Q: What surface of the target does the binder cover?

A: The target is a helix-turn-helix transcriptional regulator from Burkholderiaceae, possibly just one domain of it. The binder, a nanobody, covers a largely helical face with a hydrophobic patch beside an arginine-rich stretch. Every structure and outcome discussed here is computed rather than measured.

Q: These are the sequences, numbered sequentially along each chain rather than by an antibody scheme.

Target: MLSLSPTSSSSSAPDLAGANRHAARVPDRVSRAVERAVNFIDACFAEPISLSELAAVAELSISRFAVRFSAEIGVSPQQYVRLVRVRHAQRLLRRGMPPSIVAAEVGFFDQSHLCRHFKRVLGITPGEWLSTNG

Starting nanobody: QVQLVESGGGLVQAGGSLRLSCGASGTTSFIFEMGWYRQASGKQRELVASIFGVSRTDYADSVKGRFTISRDNAKNTVYLQMNSLKPEDTAVYYCKAESFRNGTLRDYWGQGTQVTVSS

Predicted structure:
Amino acid sequence: MLSLSPTSSSSSAPDLAGANRHAARVPDRVSRAVERAVNFIDACFAEPISLSELAAVAELSISRFAVRFSAEIGVSPQQYVRLVRVRHAQRLLRRGMPPSIVAAEVGFFDQSHLCRHFKRVLGITPGEWLSTNG
Amino acid sequence: QVQLVESGGGLVQAGGSLRLSCGASGTTSFIFEMGWYRQASGKQRELVASIFGVSRTDYADSVKGRFTISRDNAKNTVYLQMNSLKPEDTAVYYCKAESFRNGTLRDYWGQGTQVTVSS
Repeated sequence: MLSLSPTSSSSSAPDLAGANRHAARVPDRVSRAVERAVNFIDACFAEPISLSELAAVAELSISRFAVRFSAEIGVSPQQYVRLVRVRHAQRLLRRGMPPSIVAAEVGFFDQSHLCRHFKRVLGITPGEWLSTNG
Repeated sequence: QVQLVESGGGLVQAGGSLRLSCGASGTTSFIFEMGWYRQASGKQRELVASIFGVSRTDYADSVKGRFTISRDNAKNTVYLQMNSLKPEDTAVYYCKAESFRNGTLRDYWGQGTQVTVSS
């Protein structure tokens, strides 16, 4: 009658779904660790952000964080921060804010720093972007 | 490749409400930004609302206070709650997503859903 012993076969399979649902439900999007880092960047992009701060927020070592973030997001954490800053800069520029003020508001060092990264991200300068999209 | 499917469009009386949804499928990639654009007959496509990060939103002035964009990042789905609809809101509504591919940010568009507001 050992073939009718249900103690291990059926009940353990249903419990698998509950035992690491967070980890076993690895999203086709991003992990919870990387999501915490993205949320932190979204809230704090205008301030200096270190890789160690992001890793701490994600509750990962710095090296594991950098690898996982890049794999899931598609760019490095530093590149992601610059993209977020540029996207905010676009919105402020469209509202007519002067570029020197925009640079400070979104966390770039100065207007030259904004223009360099804006062009790297979008392929055109803020002035060119405003003339075609402003 | 990201494929976007809009739903929730239709015919509604002025003052009514509709809820649009847009699901992204065919990708495991992070989606940086999602949003809604609309194109009325004979006019250029215009931004209606967009959302990036967790909660950063942008709205066209003509829809502020009436429309609300929201996003379920776990499902890569964006919603547009449209209240107090007016005949001038009549348009084809397009979903847009931006996602990284090979380190480059790329745009993806849905095929559109018609919203018609009768007076």

The starting design is the first reference, and a variant replaces the reference only by bettering it. What does Leu105→Met in the binder's CDR3 do?

A: It is predicted to destabilize the complex. Leu105 packs against target Leu83, whereas methionine only grazes Leu83 and Val121. The binder shifts, losing its Arg56 salt bridge to target Asp42 and its Phe100 contact with target Ile73. A flexible, unbranched chain may brace this spot less well.

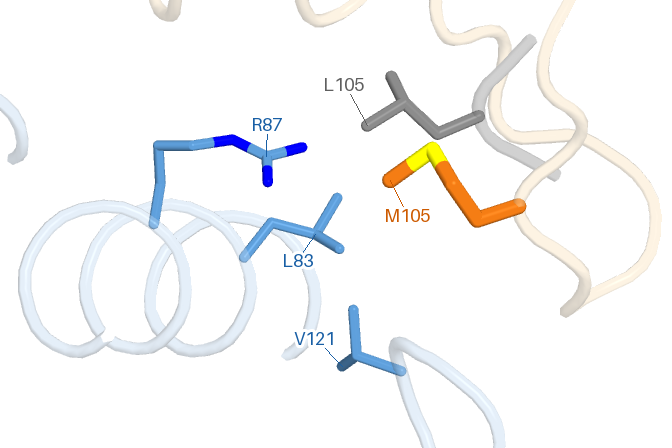
Leu105→Met near target Leu83, Arg87 and Val121, with the old side chain gray, the new one orange and target residues blue. Here and below, any dashes link polar atoms that lie close in one sampled model; the text counts only contacts that most of the models share.

Q: What about Glu33→Ile in CDR1?

A: The modelled interface deteriorates sharply. Glu33 forms salt bridges with target Arg87 and Arg91, while isoleucine merely rests against Arg87. The binder moves, gaining a backbone hydrogen bond from Leu105 to target Val121 but losing the same Arg56 and Phe100 contacts as before. The arginines probably need a negative partner here.

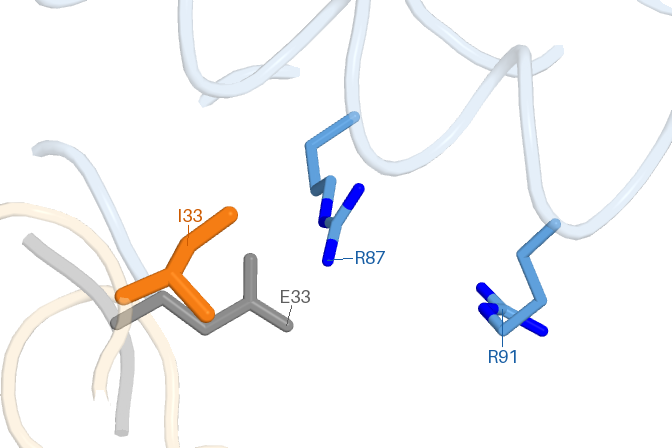
Glu33→Ile beside target Arg87 and Arg91.

Q: And Arg56→Ile in CDR2?

A: This is predicted to destabilize the complex greatly. Arg56 makes a salt bridge with target Asp42, hydrogen-bonds to its backbone and lies against His88. Isoleucine touches both residues but cannot make those polar bonds, which may be the problem. In the altered pose, binder Phe52 reaches target Val84 and the backbone of binder Val54 bonds to Asp42, but Phe100 leaves target Ile73.

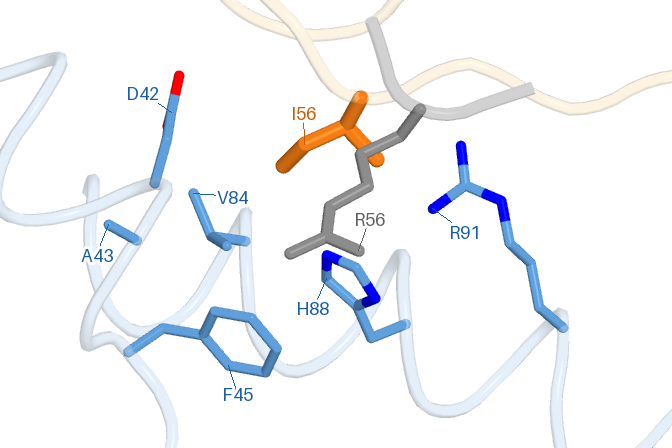
Arg56→Ile among target residues including Asp42, His88 and Arg91.

Q: How does Phe100→Ser in CDR3 fare?

A: The modelled interface deteriorates severely, with no reliable pose. In the reference, the ring spans target Ile73, Gly74, Val75, Tyr80 and Leu83. A small, polar serine presumably leaves that hydrophobic patch uncovered.

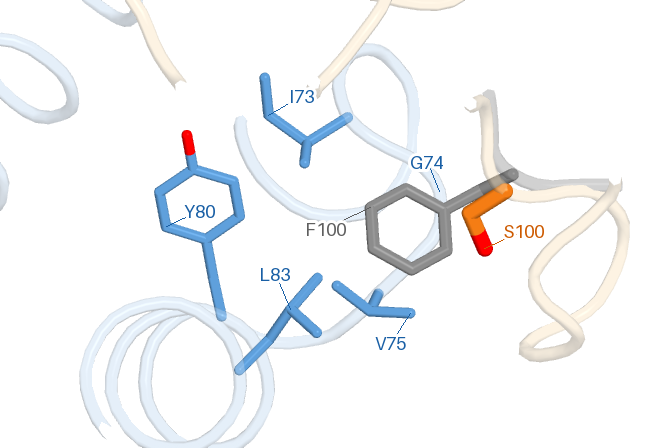
Phe100→Ser laid onto the reference pose, near target Ile73, Val75, Tyr80 and Leu83.

Q: What follows from Thr28→Asp in CDR1?

A: The complex is predicted to be destabilized. Threonine just brushes the target's Asp28 and Arg29, and the new aspartate has no lasting contact. As the binder shifts, its Phe30 loses target Val30 and its Arg56 loses the hydrogen bond to the Asp42 backbone. Repulsion from the target's own Asp28 is possible, though the contacts do not establish it.

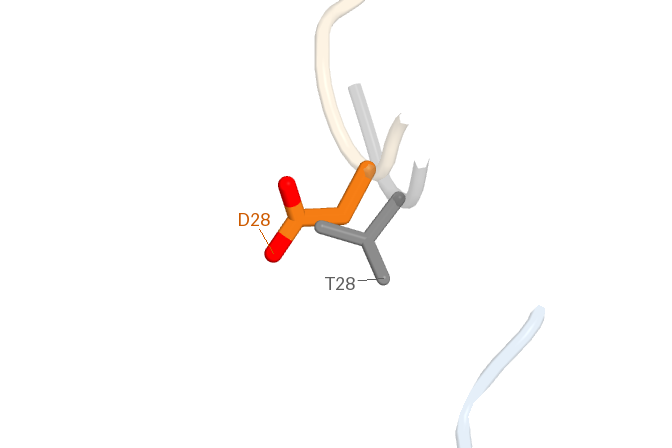
Thr28→Asp with the old binder laid onto the new pose and no target residue near enough to draw.

Q: What happens with Phe52→Asp in CDR2?

A: A large destabilization is predicted, and the binder finds no convincing placement. Phe52 lies against target Arg87, His88 and Arg91. An acid might seem suited to those neighbors, but it removes nonpolar surface and may bury a charge near target Asp42 and the binder's own Glu33.

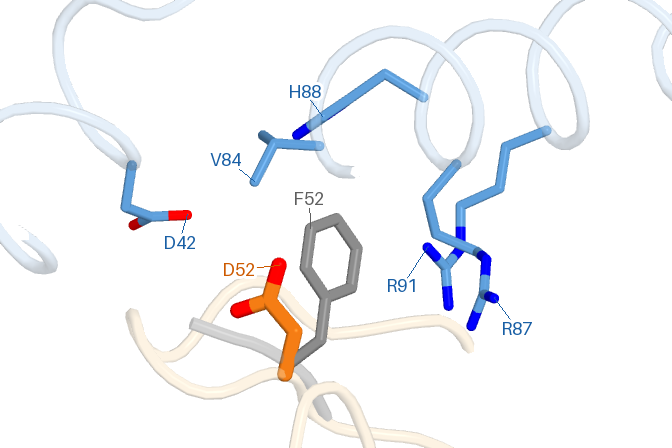
Phe52→Asp laid onto the reference pose, near target Asp42, Arg87, His88 and Arg91.

Q: And Asp58→Tyr, also in CDR2?

A: The modelled interface is about as good as before, so the reference stays. Aspartate packs on target Arg91 and forms salt bridges with Arg91 and Arg94. Tyrosine, in a shifted pose, keeps only the packing. An aromatic ring against arginine may make up for the lost charge pairing.

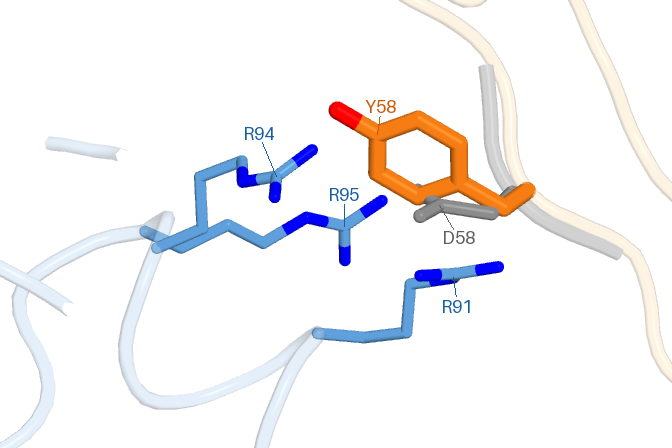
Asp58→Tyr near target Arg91, Arg94 and Arg95, with the old binder laid onto the new pose.

Q: What does Leu105→Phe do?

A: It is predicted to destabilize the complex heavily, leaving no trustworthy pose. The rigid ring may not fit where leucine meets target Leu83. Together with the methionine variant, this suggests that shape matters here as well as hydrophobicity.

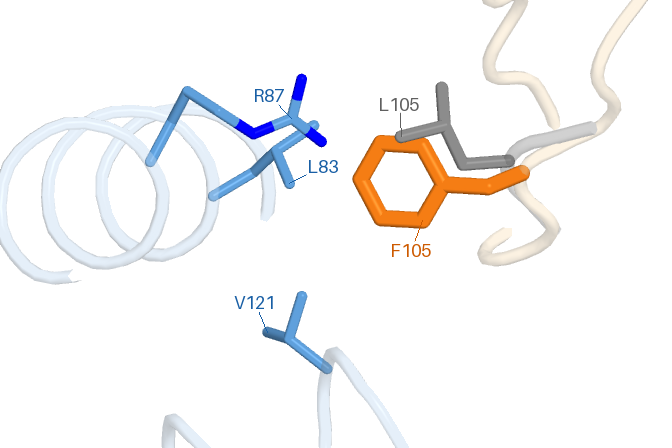
Leu105→Phe laid onto the reference pose, near target Leu83, Arg87 and Val121.

Q: How about Phe30→Ile in CDR1?

A: The modelled interface deteriorates drastically, and the binder's position becomes uncertain. Phe30 nestles against target Val30, Ile73 and Tyr80. Isoleucine is also hydrophobic, but being shorter and branched near the backbone, it probably cannot fill the same space.

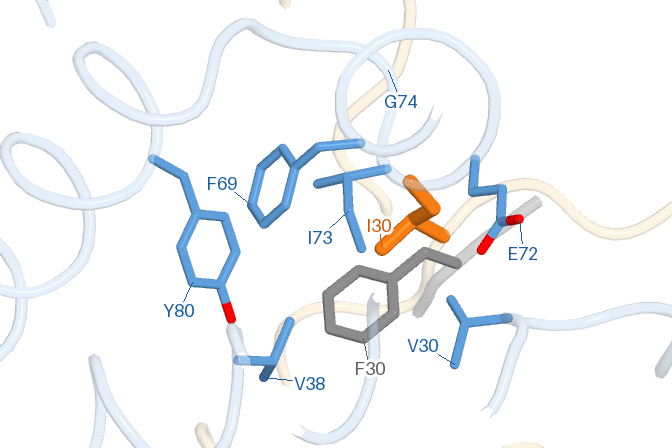
Phe30→Ile laid onto the reference pose, among target residues including Val30, Ile73 and Tyr80.

Q: What is the result of Phe100→Gly?

A: Strong destabilization is predicted, again without a dependable pose. Glycine offers no side chain to the patch around target Ile73, Tyr80 and Leu83, and may loosen the loop too. Since serine fares similarly, the missing ring is the likely common cause.

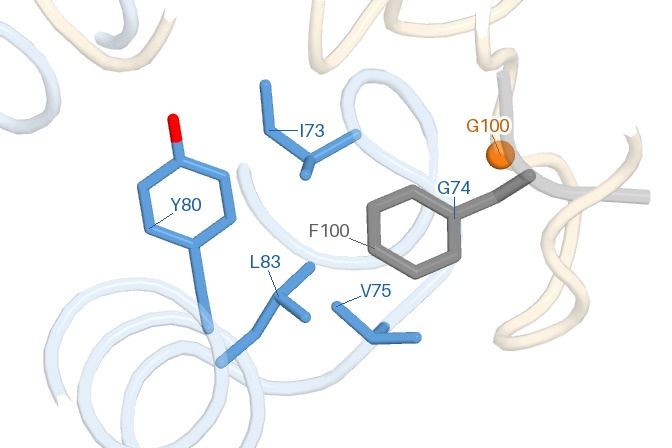
Phe100→Gly laid onto the reference pose, near target Ile73, Val75, Tyr80 and Leu83.

Q: And Thr28→Lys?

A: Predicted stability is essentially unchanged, and the mutation is not kept. Threonine skims target Asp28 and Arg29, lysine only Arg29. The pose moves, and binder Asp58 loses its packing and salt bridge with target Arg91. Position 28 appears peripheral, though it accepts a positive charge more readily than a negative one.

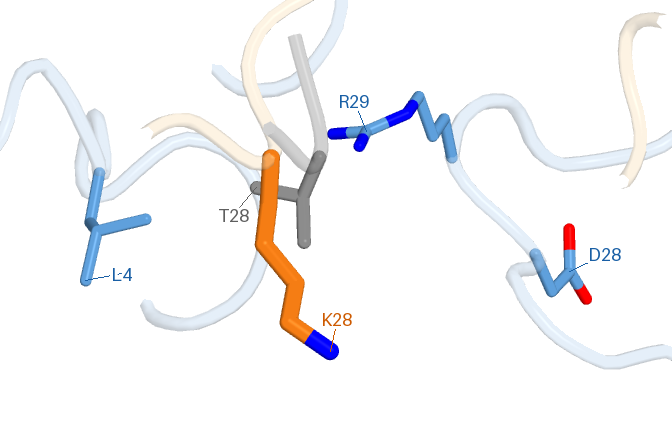
Thr28→Lys near target Leu4, Asp28 and Arg29.

Q: What about Phe30→Trp?

A: The modelled interface holds level, so phenylalanine stays. With a shift in pose, tryptophan keeps the packing on target Val30 and Ile73 but not on Tyr80. Set beside the isoleucine variant, this suggests the site wants a large aromatic group, with no gain from the extra bulk.

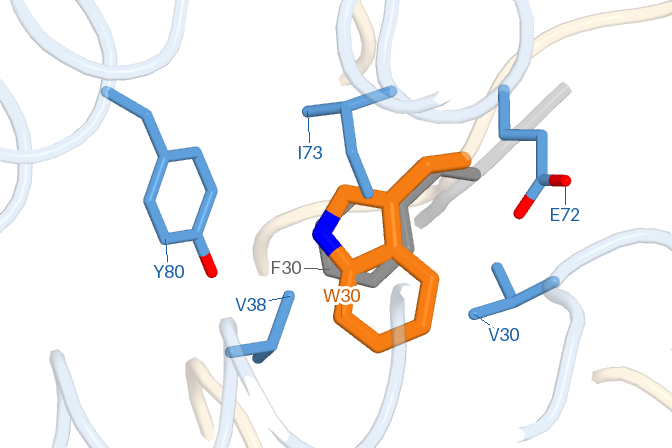
Phe30→Trp among target residues including Val30, Ile73 and Tyr80.

Q: How does Phe52→Leu fare?

A: It is predicted to stabilize the complex, and this variant becomes the reference. Where the ring meets target Arg87, His88 and Arg91, leucine packs only on His88. The binder repositions, giving up its Val54 contact with target Asn39 and its Arg56 salt bridge to Asp42. These losses do not explain the gain. Perhaps a smaller side chain lets the binder settle better while staying nonpolar, as aspartate does not.

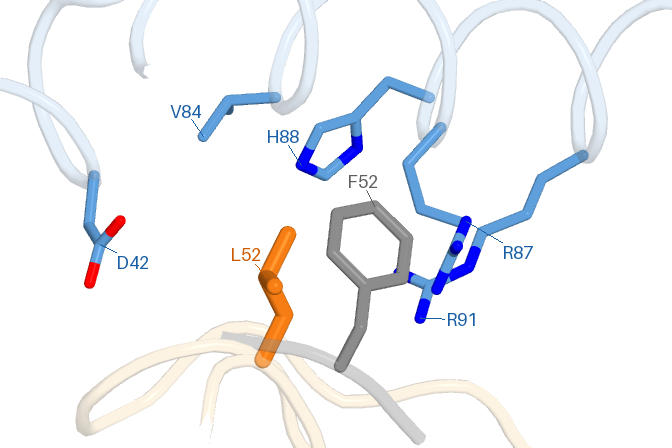
Phe52→Leu near target Arg87, His88 and Arg91.

Q: With Leu52 in place, what does Arg56→Ser do?

A: The modelled interface improves, and the new reference carries both mutations. Arg56 at this stage hydrogen-bonds to the backbone of target Asp42 and packs on Phe45 and His88. Serine instead hydrogen-bonds to His88 and Arg91. Binder Glu33 also gains packing on target Arg87, binder Asp58 a salt bridge with Arg94, and the binder's Gly103 backbone a hydrogen bond to Gln79.

Serine probably helps by removing a positive charge from a basic surface while still making hydrogen bonds, which isoleucine cannot. The isoleucine variant has Phe52, however, so the comparison is imperfect.

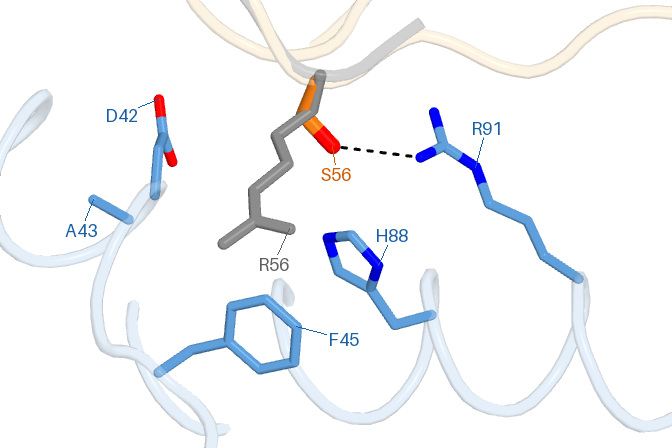
Arg56→Ser among target residues including Asp42, Phe45, His88 and Arg91.

Q: What comes of Val54→Leu in CDR2?

A: No clear change in stability is predicted, so valine remains. It hardly reaches target Asn39 and Asp42, whereas leucine packs on Glu35 and Val38 and bonds through its backbone to Asp42. Binder Ser55 also gains a backbone bond to Asp42, and Leu52 gains packing on target Arg87 and His88, but Gly103 loses its bond to Gln79. Added contacts on one side may be offset on the other.

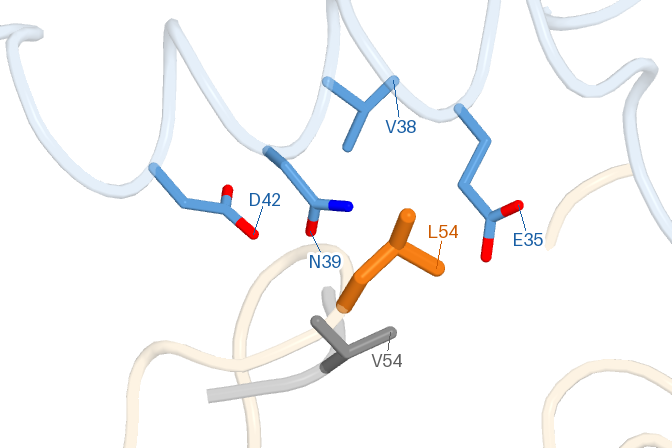
Val54→Leu near target Glu35, Val38, Asn39 and Asp42, with the old binder laid onto the new pose.

Q: And Gly103→Gln in CDR3?

A: The modelled interface neither improves nor deteriorates appreciably, and the reference stands. Glycine's backbone hydrogen bond to target Gln79 gives way, in a shifted pose, to glancing contacts with Gly74, Val75 and Gln79. That bond therefore seems dispensable.

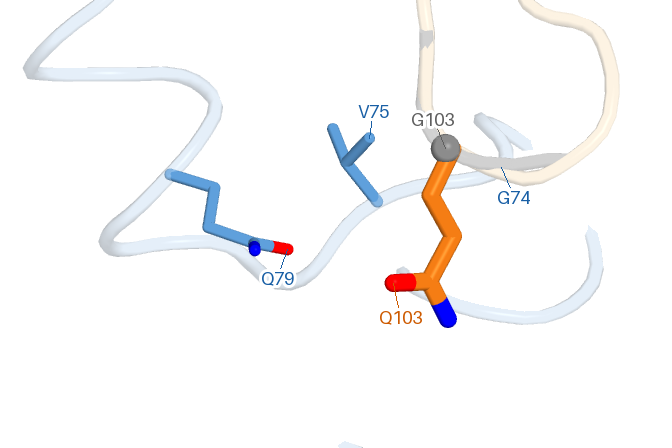
Gly103→Gln near target Gly74, Val75 and Gln79, with the old binder laid onto the new pose.

Q: What does Glu33→Trp do?

A: It is predicted to destabilize the complex substantially. Glutamate packs on target Arg87 and pairs with both Arg87 and Arg91, while tryptophan only grazes Arg87. The displaced binder gains contacts from Leu52 to target Arg87, Val54 to Asp42 and Phe100 to Gly74. It loses the hydrogen bonds from Ser56 to Arg91 and Gly103 to Gln79, and the salt bridge from framework Asp61 to target Arg95. As with isoleucine, nonpolar bulk seems a poor substitute for the charge.

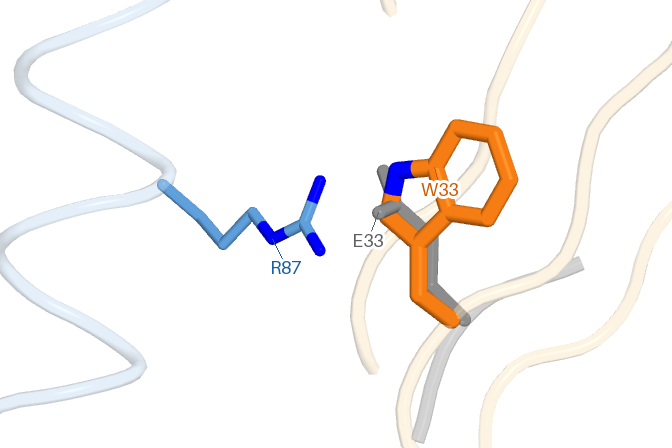
Glu33→Trp beside target Arg87, with the old binder laid onto the new pose.

Q: Which design is best overall?

A: The one carrying Phe52→Leu + Arg56→Ser. It is predicted to form a far more stable complex than the starting design, and its interface is modelled with confidence.

Final nanobody: QVQLVESGGGLVQAGGSLRLSCGASGTTSFIFEMGWYRQASGKQRELVASILGVSSTDYADSVKGRFTISRDNAKNTVYLQMNSLKPEDTAVYYCKAESFRNGTLRDYWGQGTQVTVSS

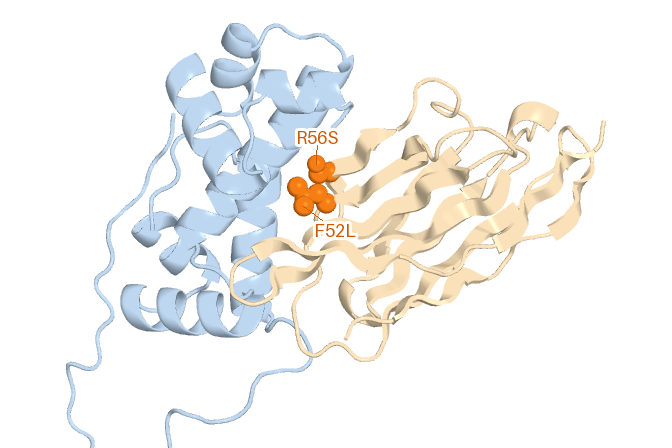
The final complex, with the target pale blue, the binder pale orange and the side chains changed from the start as orange spheres.

Q: So what does this target want from a binder?

A: The predictions favor aromatic side chains on the hydrophobic patch: binder Phe30, or tryptophan, against target Val30 and Ile73, and Phe100 across Ile73, Val75, Tyr80 and Leu83. Binder Phe32 also covers Tyr80, Leu83, Val84 and Arg87, though no variant tests it.

On the basic stretch they favor an acid at binder position 33, facing target Arg87 and Arg91. Binder Glu98 adds a salt bridge to Arg87, and Asp61 one to Arg95, both untested, as is the like-charge approach of binder Lys64 to Arg95. Binder Asp58 pairs with Arg91, Arg94 and Arg95, although tyrosine does as well in the starting background.

In CDR2, the predictions prefer a moderate hydrophobe, leucine, at 52, together with a small hydrogen-bonding serine at 56. Leucine is also the best residue tried at 105, though it has no firm target contact in the final model, and 54 and 103 tolerate the changes tried. The predictions argue against shrinking the aromatics at 30 or 100, putting hydrophobes at 33 or isoleucine at 56, placing aspartate at 28 or 52, and swapping Leu105 for methionine or phenylalanine.